# Side-chain edits in a minibinder against a prefoldin beta-like protein

The target is a prefoldin beta-like protein from Pezizomycotina.

Target sequence: MASQAQLKKQQELQTTYQNYKNTLQTIASKIGDIEQEAEEHKLVLETLQPLSGDRKCFRMINGVLTERTVKEVVPILQTNSDGLKKALEELVKQYKLKQDEMEKWKKKNNVQVVQQPGQ

Starting binder sequence: GPARRSSDRLEIIIVLPPDGDPARAQVLQGLGSRRATRRALRRALPQARDHPAVRRALRALLRELNQ

The predicted pose of the binder on its target:
């Protein structure tokens, strides 16, 4: 039967494990959001590419409306698209690093999935 | 490059036709949450007072989000 000190340690390990899982879930959620925005930028750029640079358009950012032309908007969207690709690469890297950190922590502490006792 | 937080709000591009046919305005770019998108569109409507094609496109987007 586990001592009271052993039960406290198991609770601390379970909390740490859950923190790893929560962090990984947060990173994965951000990856998905950025992937969707990057696809949206790609589709918009494909639509704008064949248009005259002088074509009038409006850019709405968080409800603020600004009159622009296609030649003014395309470079902005290209810069944003490139930034999204870099952010995605960094998040994938952070996910992998955090996942590896969790696996090393599990080995160091002999952690297995903590089973909750039946009541 | 720019942080996702600096561009995590809704961005919409509305393209007008070359001859000013307001019925043919195109709305491009994706949407954030439905609530945030509705709020942004309602804020933009008064700014489009002098641009009937833009205002019509914004109202059409609001109708789609309310379905």
């Amino acid at each position: 039967m586990a001592s009271q000190a052993q039960l406290k340690k198991q609770q601390e390990l379970q909390t740490t494990y859950q923190n790893y899982k929560n962090t990984l879930q947060t990173i994965a959620s951000k990856i998905g959001d950025i992937e969707q925005e990057a696809e949206e930028h790609k589709l918009v750029l494909e639509t704008l590419q064949p248009l005259s640079g002088d074509r009038k358009c409006f850019r709405m950012i968080n409800g603020v409306l600004t009159e622009r032309t296609v030649k003014e908007v395309v470079p902005i969207l290209q810069t944003n698209s490139d930034g999204l690709k870099k952010a995605l690469e960094e998040l994938v890297k952070q996910y992998k690093l955090k996942q590896d950190e969790m696996e090393k922590w599990k080995k160091k502490n002999n952690v297995q999935v903590v089973q909750q006792p039946g009541q | 490059g720019p942080a996702r937080r600096s561009s995590d709000r809704l961005e919409i591009i509305i393209v007008l036709p070359p001859d000013g046919d307001p019925a043919r305005a195109q709305v491009l770019q994706g949407l954030g949450s439905r609530r945030a998108t509705r709020r942004a569109l309602r804020r933009a409507l008064p700014q489009a007072r002098d641009h009937p094609a833009v205002r019509r496109a914004l109202r059409a987007l609001l109708r789609e989000l309310n379905q």

All structures and outcomes described here are computed predictions, and none has been checked by experiment.

## L28F

The first mutant replaces binder L28, which rests against target V44, T47 and L48 from the second strand, with phenylalanine. Predicted affinity is essentially unchanged, so the starting design remains the baseline. The ring only grazes V44, which suggests that the leucine's close fit is not decisive.

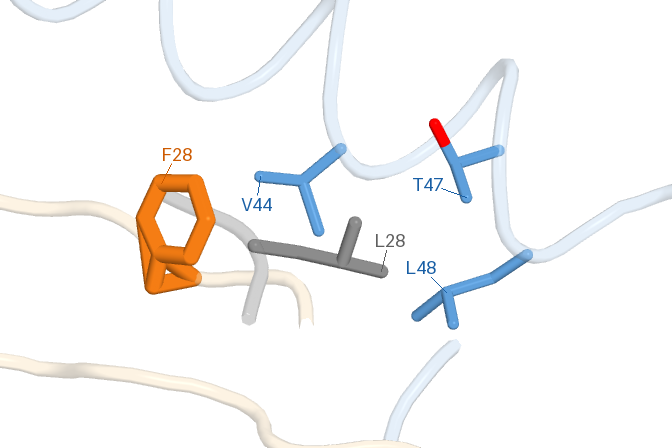
L28F beside target V44, T47 and L48, with the old side chain gray, the new one orange and target residues blue. These views use one predicted model apiece and draw its polar contacts as dashes; the discussion ignores those that don't recur across predictions.

## G30L

Further along that strand, binder G30, in marginal contact with target E40, becomes leucine. The modelled interface improves, and this mutant becomes the baseline. Leucine reaches target H41, V44 and L77, probably burying helical surface that glycine leaves uncovered.

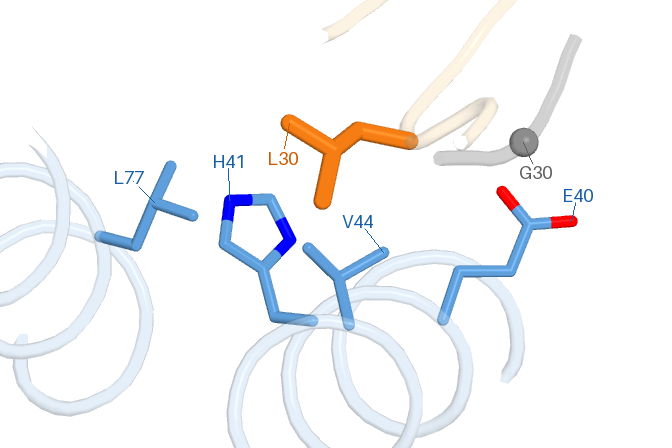
G30L with target E40, H41, V44 and L77.

## R9L

Binder R9, a loop residue forming a salt bridge with target E37, is changed to leucine. Predicted affinity falls sharply, and the binder can no longer be placed reliably on the target. Losing the charge pair may contribute, as may putting a hydrophobic group in a polar loop.

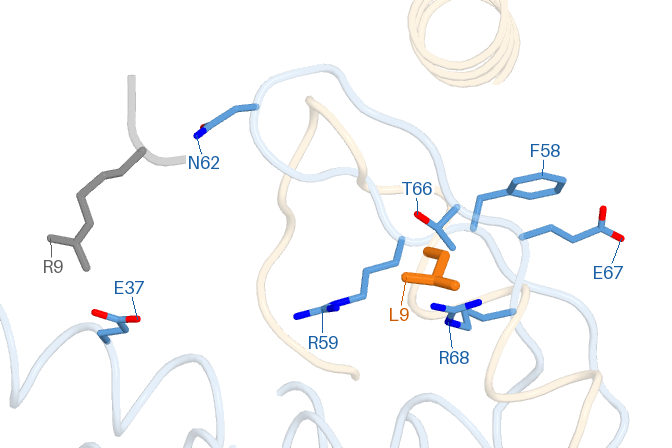
R9L overlaid on the baseline pose, with target residues including E37, R59 and N62.

## V54E

Glutamate replaces V54, which lies against target F58 from the binder's second helix. The mutant is far inferior by the score, with no dependable binding geometry. The likely cost is burying a negative charge beside an aromatic ring.

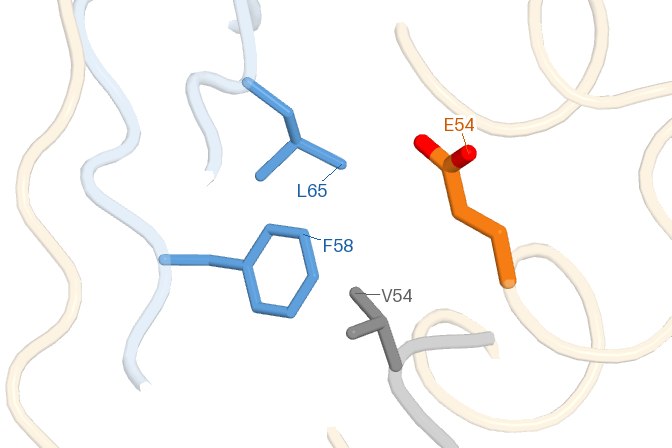
V54E superimposed on the baseline pose near target F58 and L65.

## V15Q

In the binder's first strand, V15 contacts target C57 and is exchanged for glutamine. The modelled interface deteriorates so much that its arrangement becomes uncertain. Valine's branched, nonpolar side chain plausibly supports both the strand and its packing better than a flexible amide does.

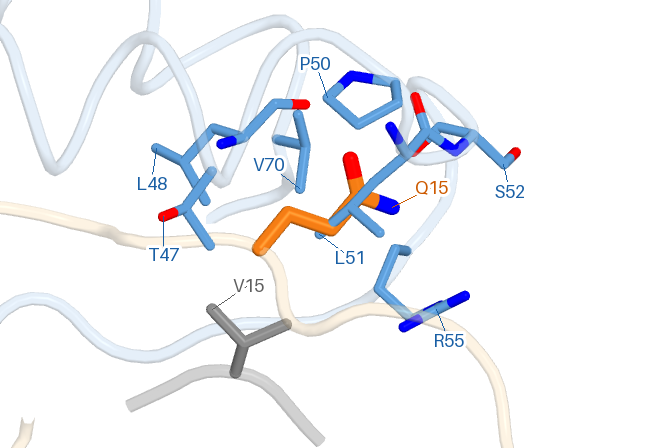
V15Q placed on the baseline pose, with target residues including L48, L51 and R55.

## E11F

Binder E11, on the same strand, pairs with the charge of target R59 and leans on I61. With phenylalanine here, predicted affinity falls steeply and no trustworthy complex emerges. An aromatic ring cannot preserve the salt bridge, which probably accounts for part of the loss.

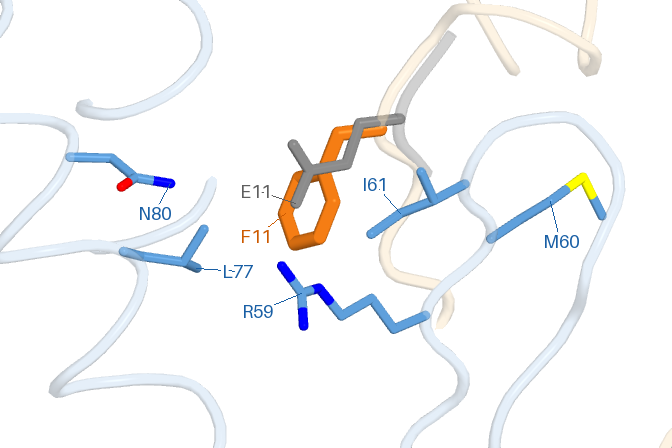
E11F among target R59, M60, I61, L77 and N80.

## L16F

Phenylalanine is next substituted for binder L16, a loop residue that shares a backbone hydrogen bond with target K56 and nestles against K56 and F58. The result is inferior by the score, so leucine stays. F16 keeps those contacts and adds a backbone hydrogen bond to target R55, leaving the decline unexplained by the contacts.

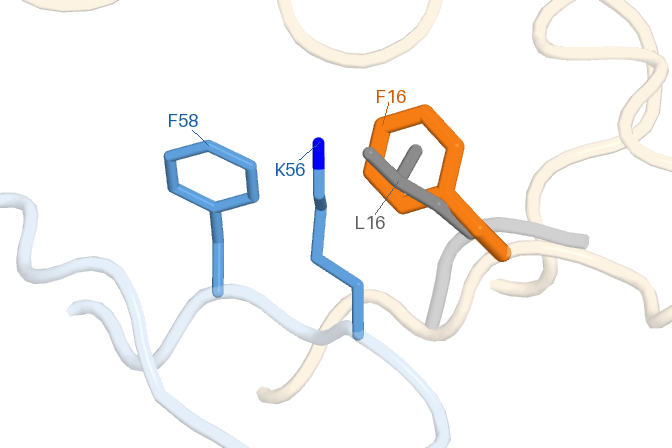
L16F next to target K56 and F58.

## A40Q

In the binder's first helix, A40 sits against target N62. Lengthening it to glutamine makes the modelled interface deteriorate severely, leaving the binder's placement in doubt. There may be room for only a small side chain where this helix meets the target loop.

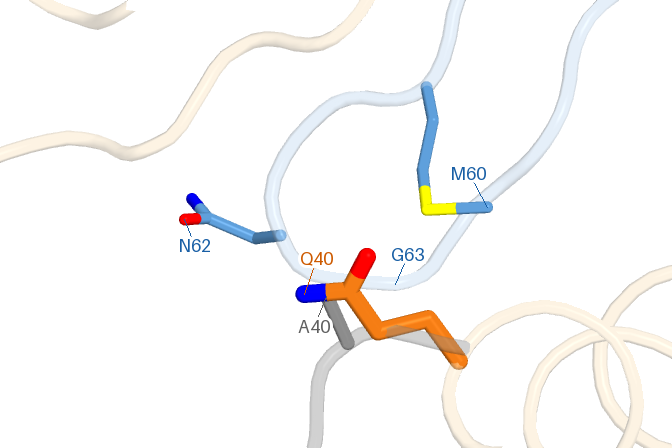
A40Q with target M60, N62 and G63.

## D8L

Binder loop residue D8, which only brushes target N62, becomes leucine. Predicted affinity drops far below the baseline, and the model finds no reliable bound arrangement. So faint a contact does not explain the loss, although aspartate might help shape the loop.

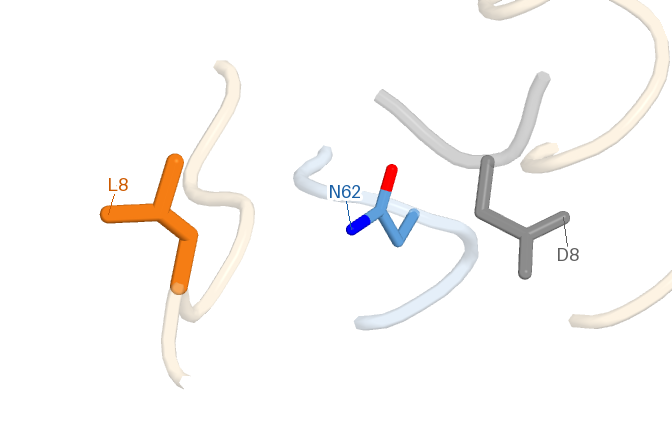
D8L overlaid on the baseline pose beside target N62.

## Q29E

This edit puts glutamate in place of Q29, a residue of the binder's second strand that lightly touches target E40 and V44. By the score, the mutant is greatly inferior, and its docking is unresolved. Repulsion between the new carboxylate and target E40 is one possible cause.

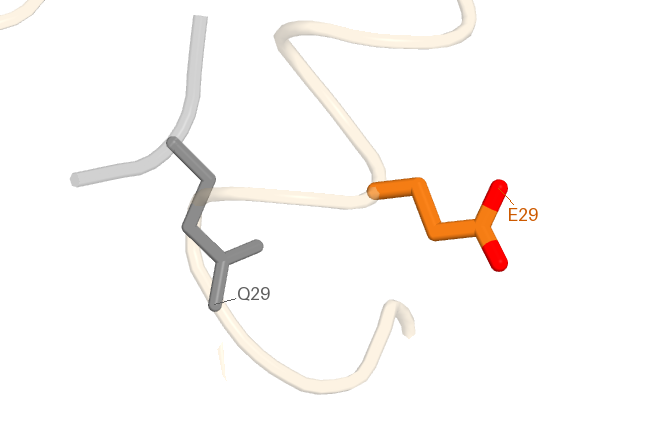
Q29E on the baseline pose, with no target residue close enough to draw.

## I14H

Histidine replaces I14, whose backbone hydrogen-bonds to that of target F58 from the binder's first strand. A large fall in predicted affinity follows, without a credible pose. Histidine could in principle make the same backbone bond, so isoleucine's hydrophobicity and preference for strands probably matter.

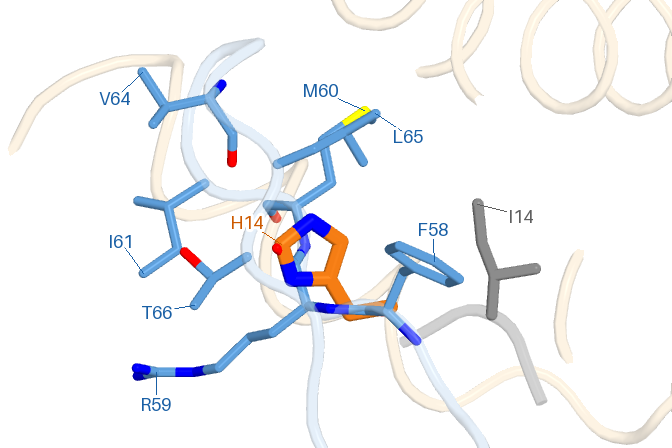
I14H superimposed on the baseline pose, with target residues including F58, M60 and L65.

## L10V

Just before the first strand, binder L10 touches target M60 and hydrogen-bonds through its backbone to N62. When it is shortened to valine, predicted affinity rises substantially, and the edit joins G30L in the baseline.

V10 retains the bonds to N62 but gives up the M60 contact. Meanwhile, binder I14 settles against target F58, and binder V15 loses its contact with target C57. The shorter, beta-branched residue may let the adjoining strand seat more favorably.

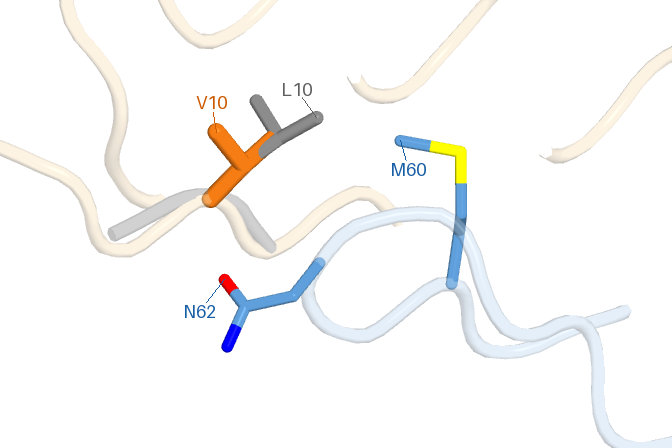
L10V beside target M60 and N62.

## I14Q

Binder I14, now meeting target F58 through both packing and a backbone hydrogen bond, is changed to glutamine. The modelled interface deteriorates drastically, and no well-defined binding mode remains. As with histidine, a polar side chain seems a poor substitute for a branched hydrocarbon beside F58.

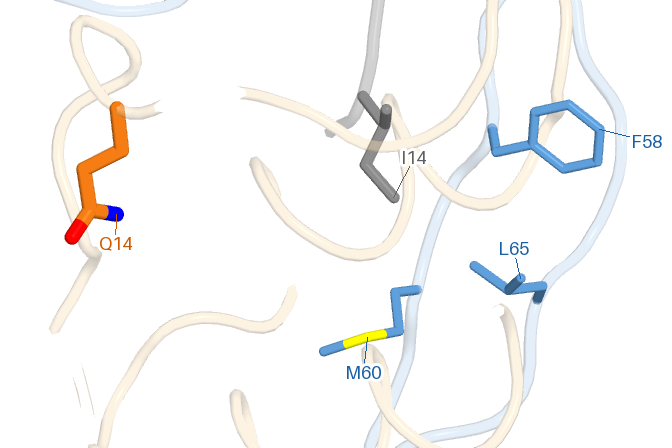
I14Q placed on the baseline pose near target F58, M60 and L65.

## L58F

In the binder's second helix, L58 makes only glancing contact with target L65. Its replacement by phenylalanine is inferior by the score and is not kept. The ring engages target M60 and L65, and binder A40 gains contact with M60. However, binder I14, L41 and A44 lose their packing against target F58, M60 and L65, respectively. The added bulk appears to make its contacts at its neighbors' expense.

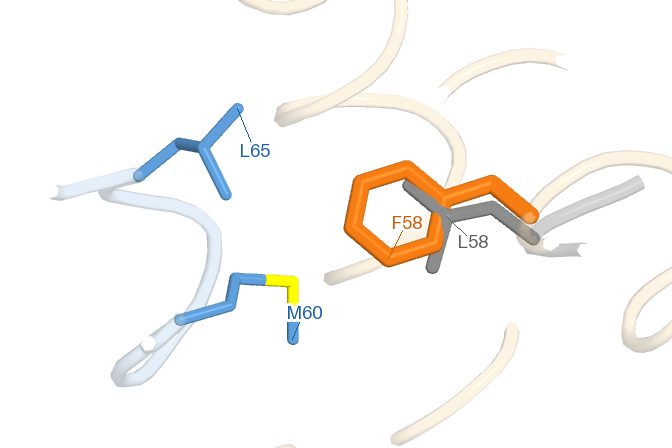
L58F with target M60 and L65.

## E11T

Threonine takes the place of binder E11, which still forms a salt bridge with target R59 and contacts I61. Predicted affinity falls heavily. T11 only skims target R59, M60 and I61, while packing is lost between binder I14 and target F58 and between binder L30 and target L77. Since threonine generally suits strands, this result and E11F together point to a need for glutamate's charge and reach.

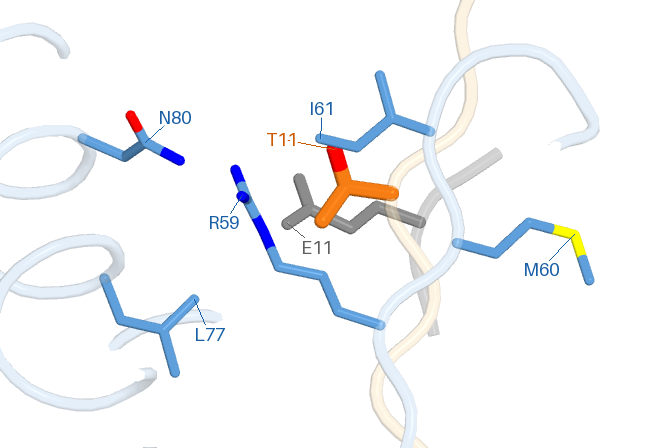
E11T among target R59, M60, I61, L77 and N80.

## I12F

Binder I12, in the first strand, pairs with the backbone of target M60 and also presses against that residue. The phenylalanine mutant proves far inferior by the score and cannot be docked with confidence. The ring is probably too large for a space around M60 shared with the binder's first helix.

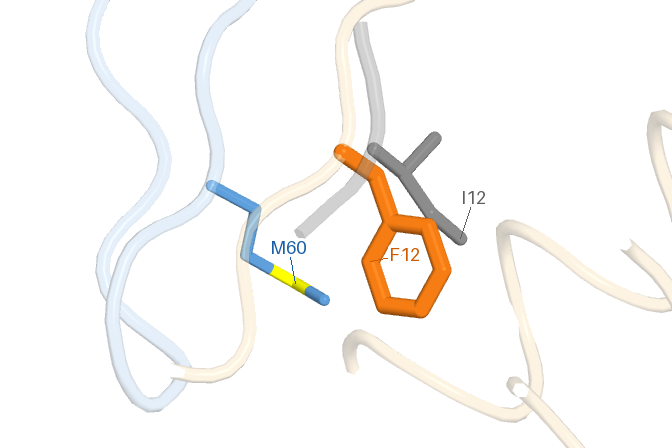
I12F next to target M60.

## R4Q

Near the binder's N terminus, loop residue R4 has no persistent target contact and becomes glutamine. Predicted affinity holds about level, and the baseline is retained. Q4 forms a hydrogen bond with target N62, but such a bond may gain little over those both groups can make with water.

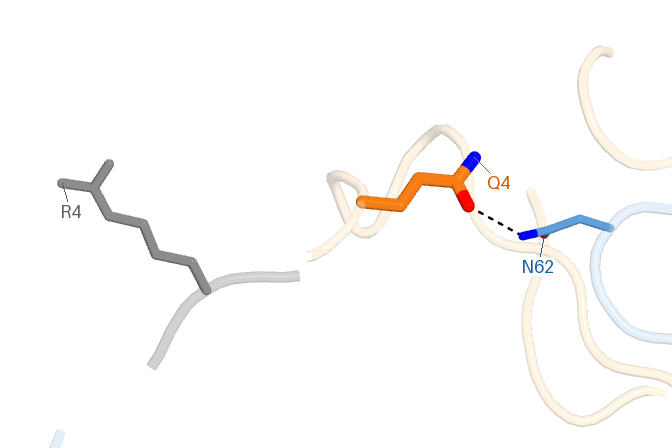
R4Q near target N62, with the baseline binder overlaid on the mutant's pose.

## R5D

Aspartate reverses the charge of binder R5, a loop residue that forms a salt bridge with target E37. The mutant is comparable by the score and is not carried forward. D5 has no lasting contact with the target, so the bridge seems dispensable, perhaps because this end of the loop can move away.

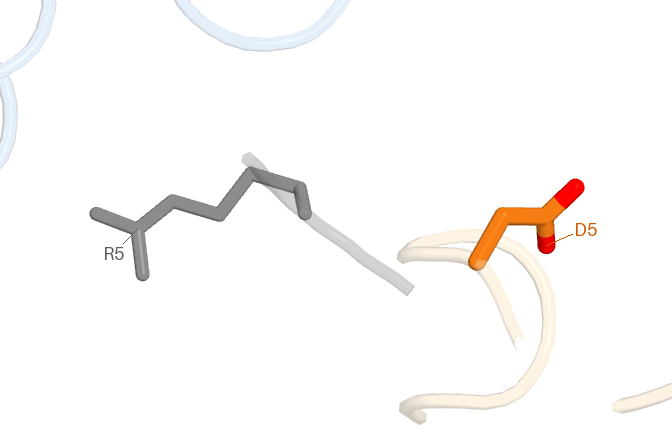
R5D with the baseline binder overlaid on the mutant's pose and no target residue near enough to show.

## A48Y

Tyrosine replaces A48, which just reaches target L65 from the binder's first helix. The modelled interface deteriorates greatly, with no convincing placement of the binder. The large ring probably crowds either the target or the binder's own fold.

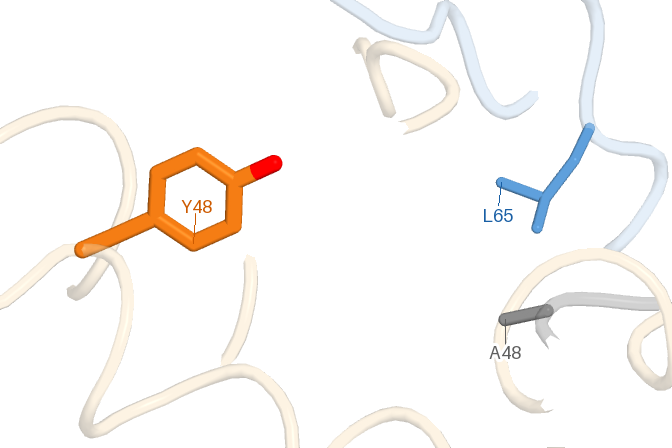
A48Y superimposed on the baseline pose beside target L65.

## The design with G30L and L10V

The best design of the series carries G30L and L10V, and its predicted affinity is far above that of the starting sequence. Its interface is modelled with confidence.

Final binder sequence: GPARRSSDRVEIIIVLPPDGDPARAQVLQLLGSRRATRRALRRALPQARDHPAVRRALRALLRELNQ

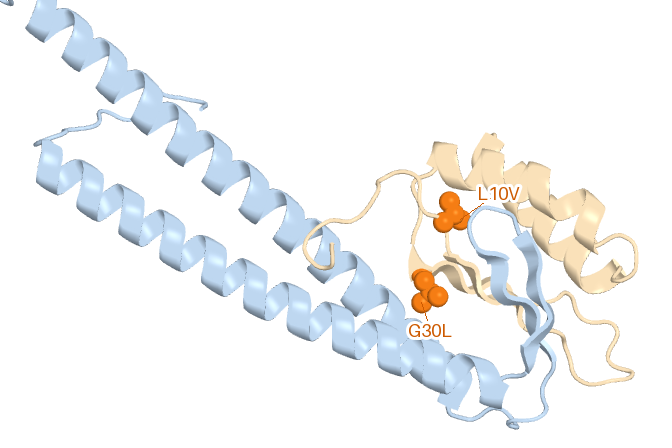
The final complex, with the target pale blue, the binder pale orange and the side chains from L10V and G30L as orange spheres.

## What the predictions favor

The modelled interface centers on strand pairing, in which the backbones of binder V10, I12, I14 and L16 bond to target N62, M60, F58 and K56, respectively. Along this binder segment, the predictions favor valine at 10 and 15, isoleucine at 12 and 14, and leucine at 16. The charged exception is binder E11, opposite target R59.

Nonpolar contacts flank this pairing. Leucine is preferred to glycine at binder position 30, against target H41, V44 and L77, and valine to glutamate at binder position 54, against target F58. Alanine suits binder positions 40 and 48, where the first helix approaches the target.

The predictions disfavor polar replacements at binder positions 14, 15 and 54, aromatic bulk at 12, 16, 48 and 58, loss of the acid at 11, and a new acid at 29. They also disfavor leucine in place of binder D8 or R9, although neither is a prominent contact in the final complex. Binder positions 4, 5 and 28 tolerate the edits tried. An added contact does not by itself raise predicted affinity, and it is best judged together with what happens to the packing around target F58 and M60.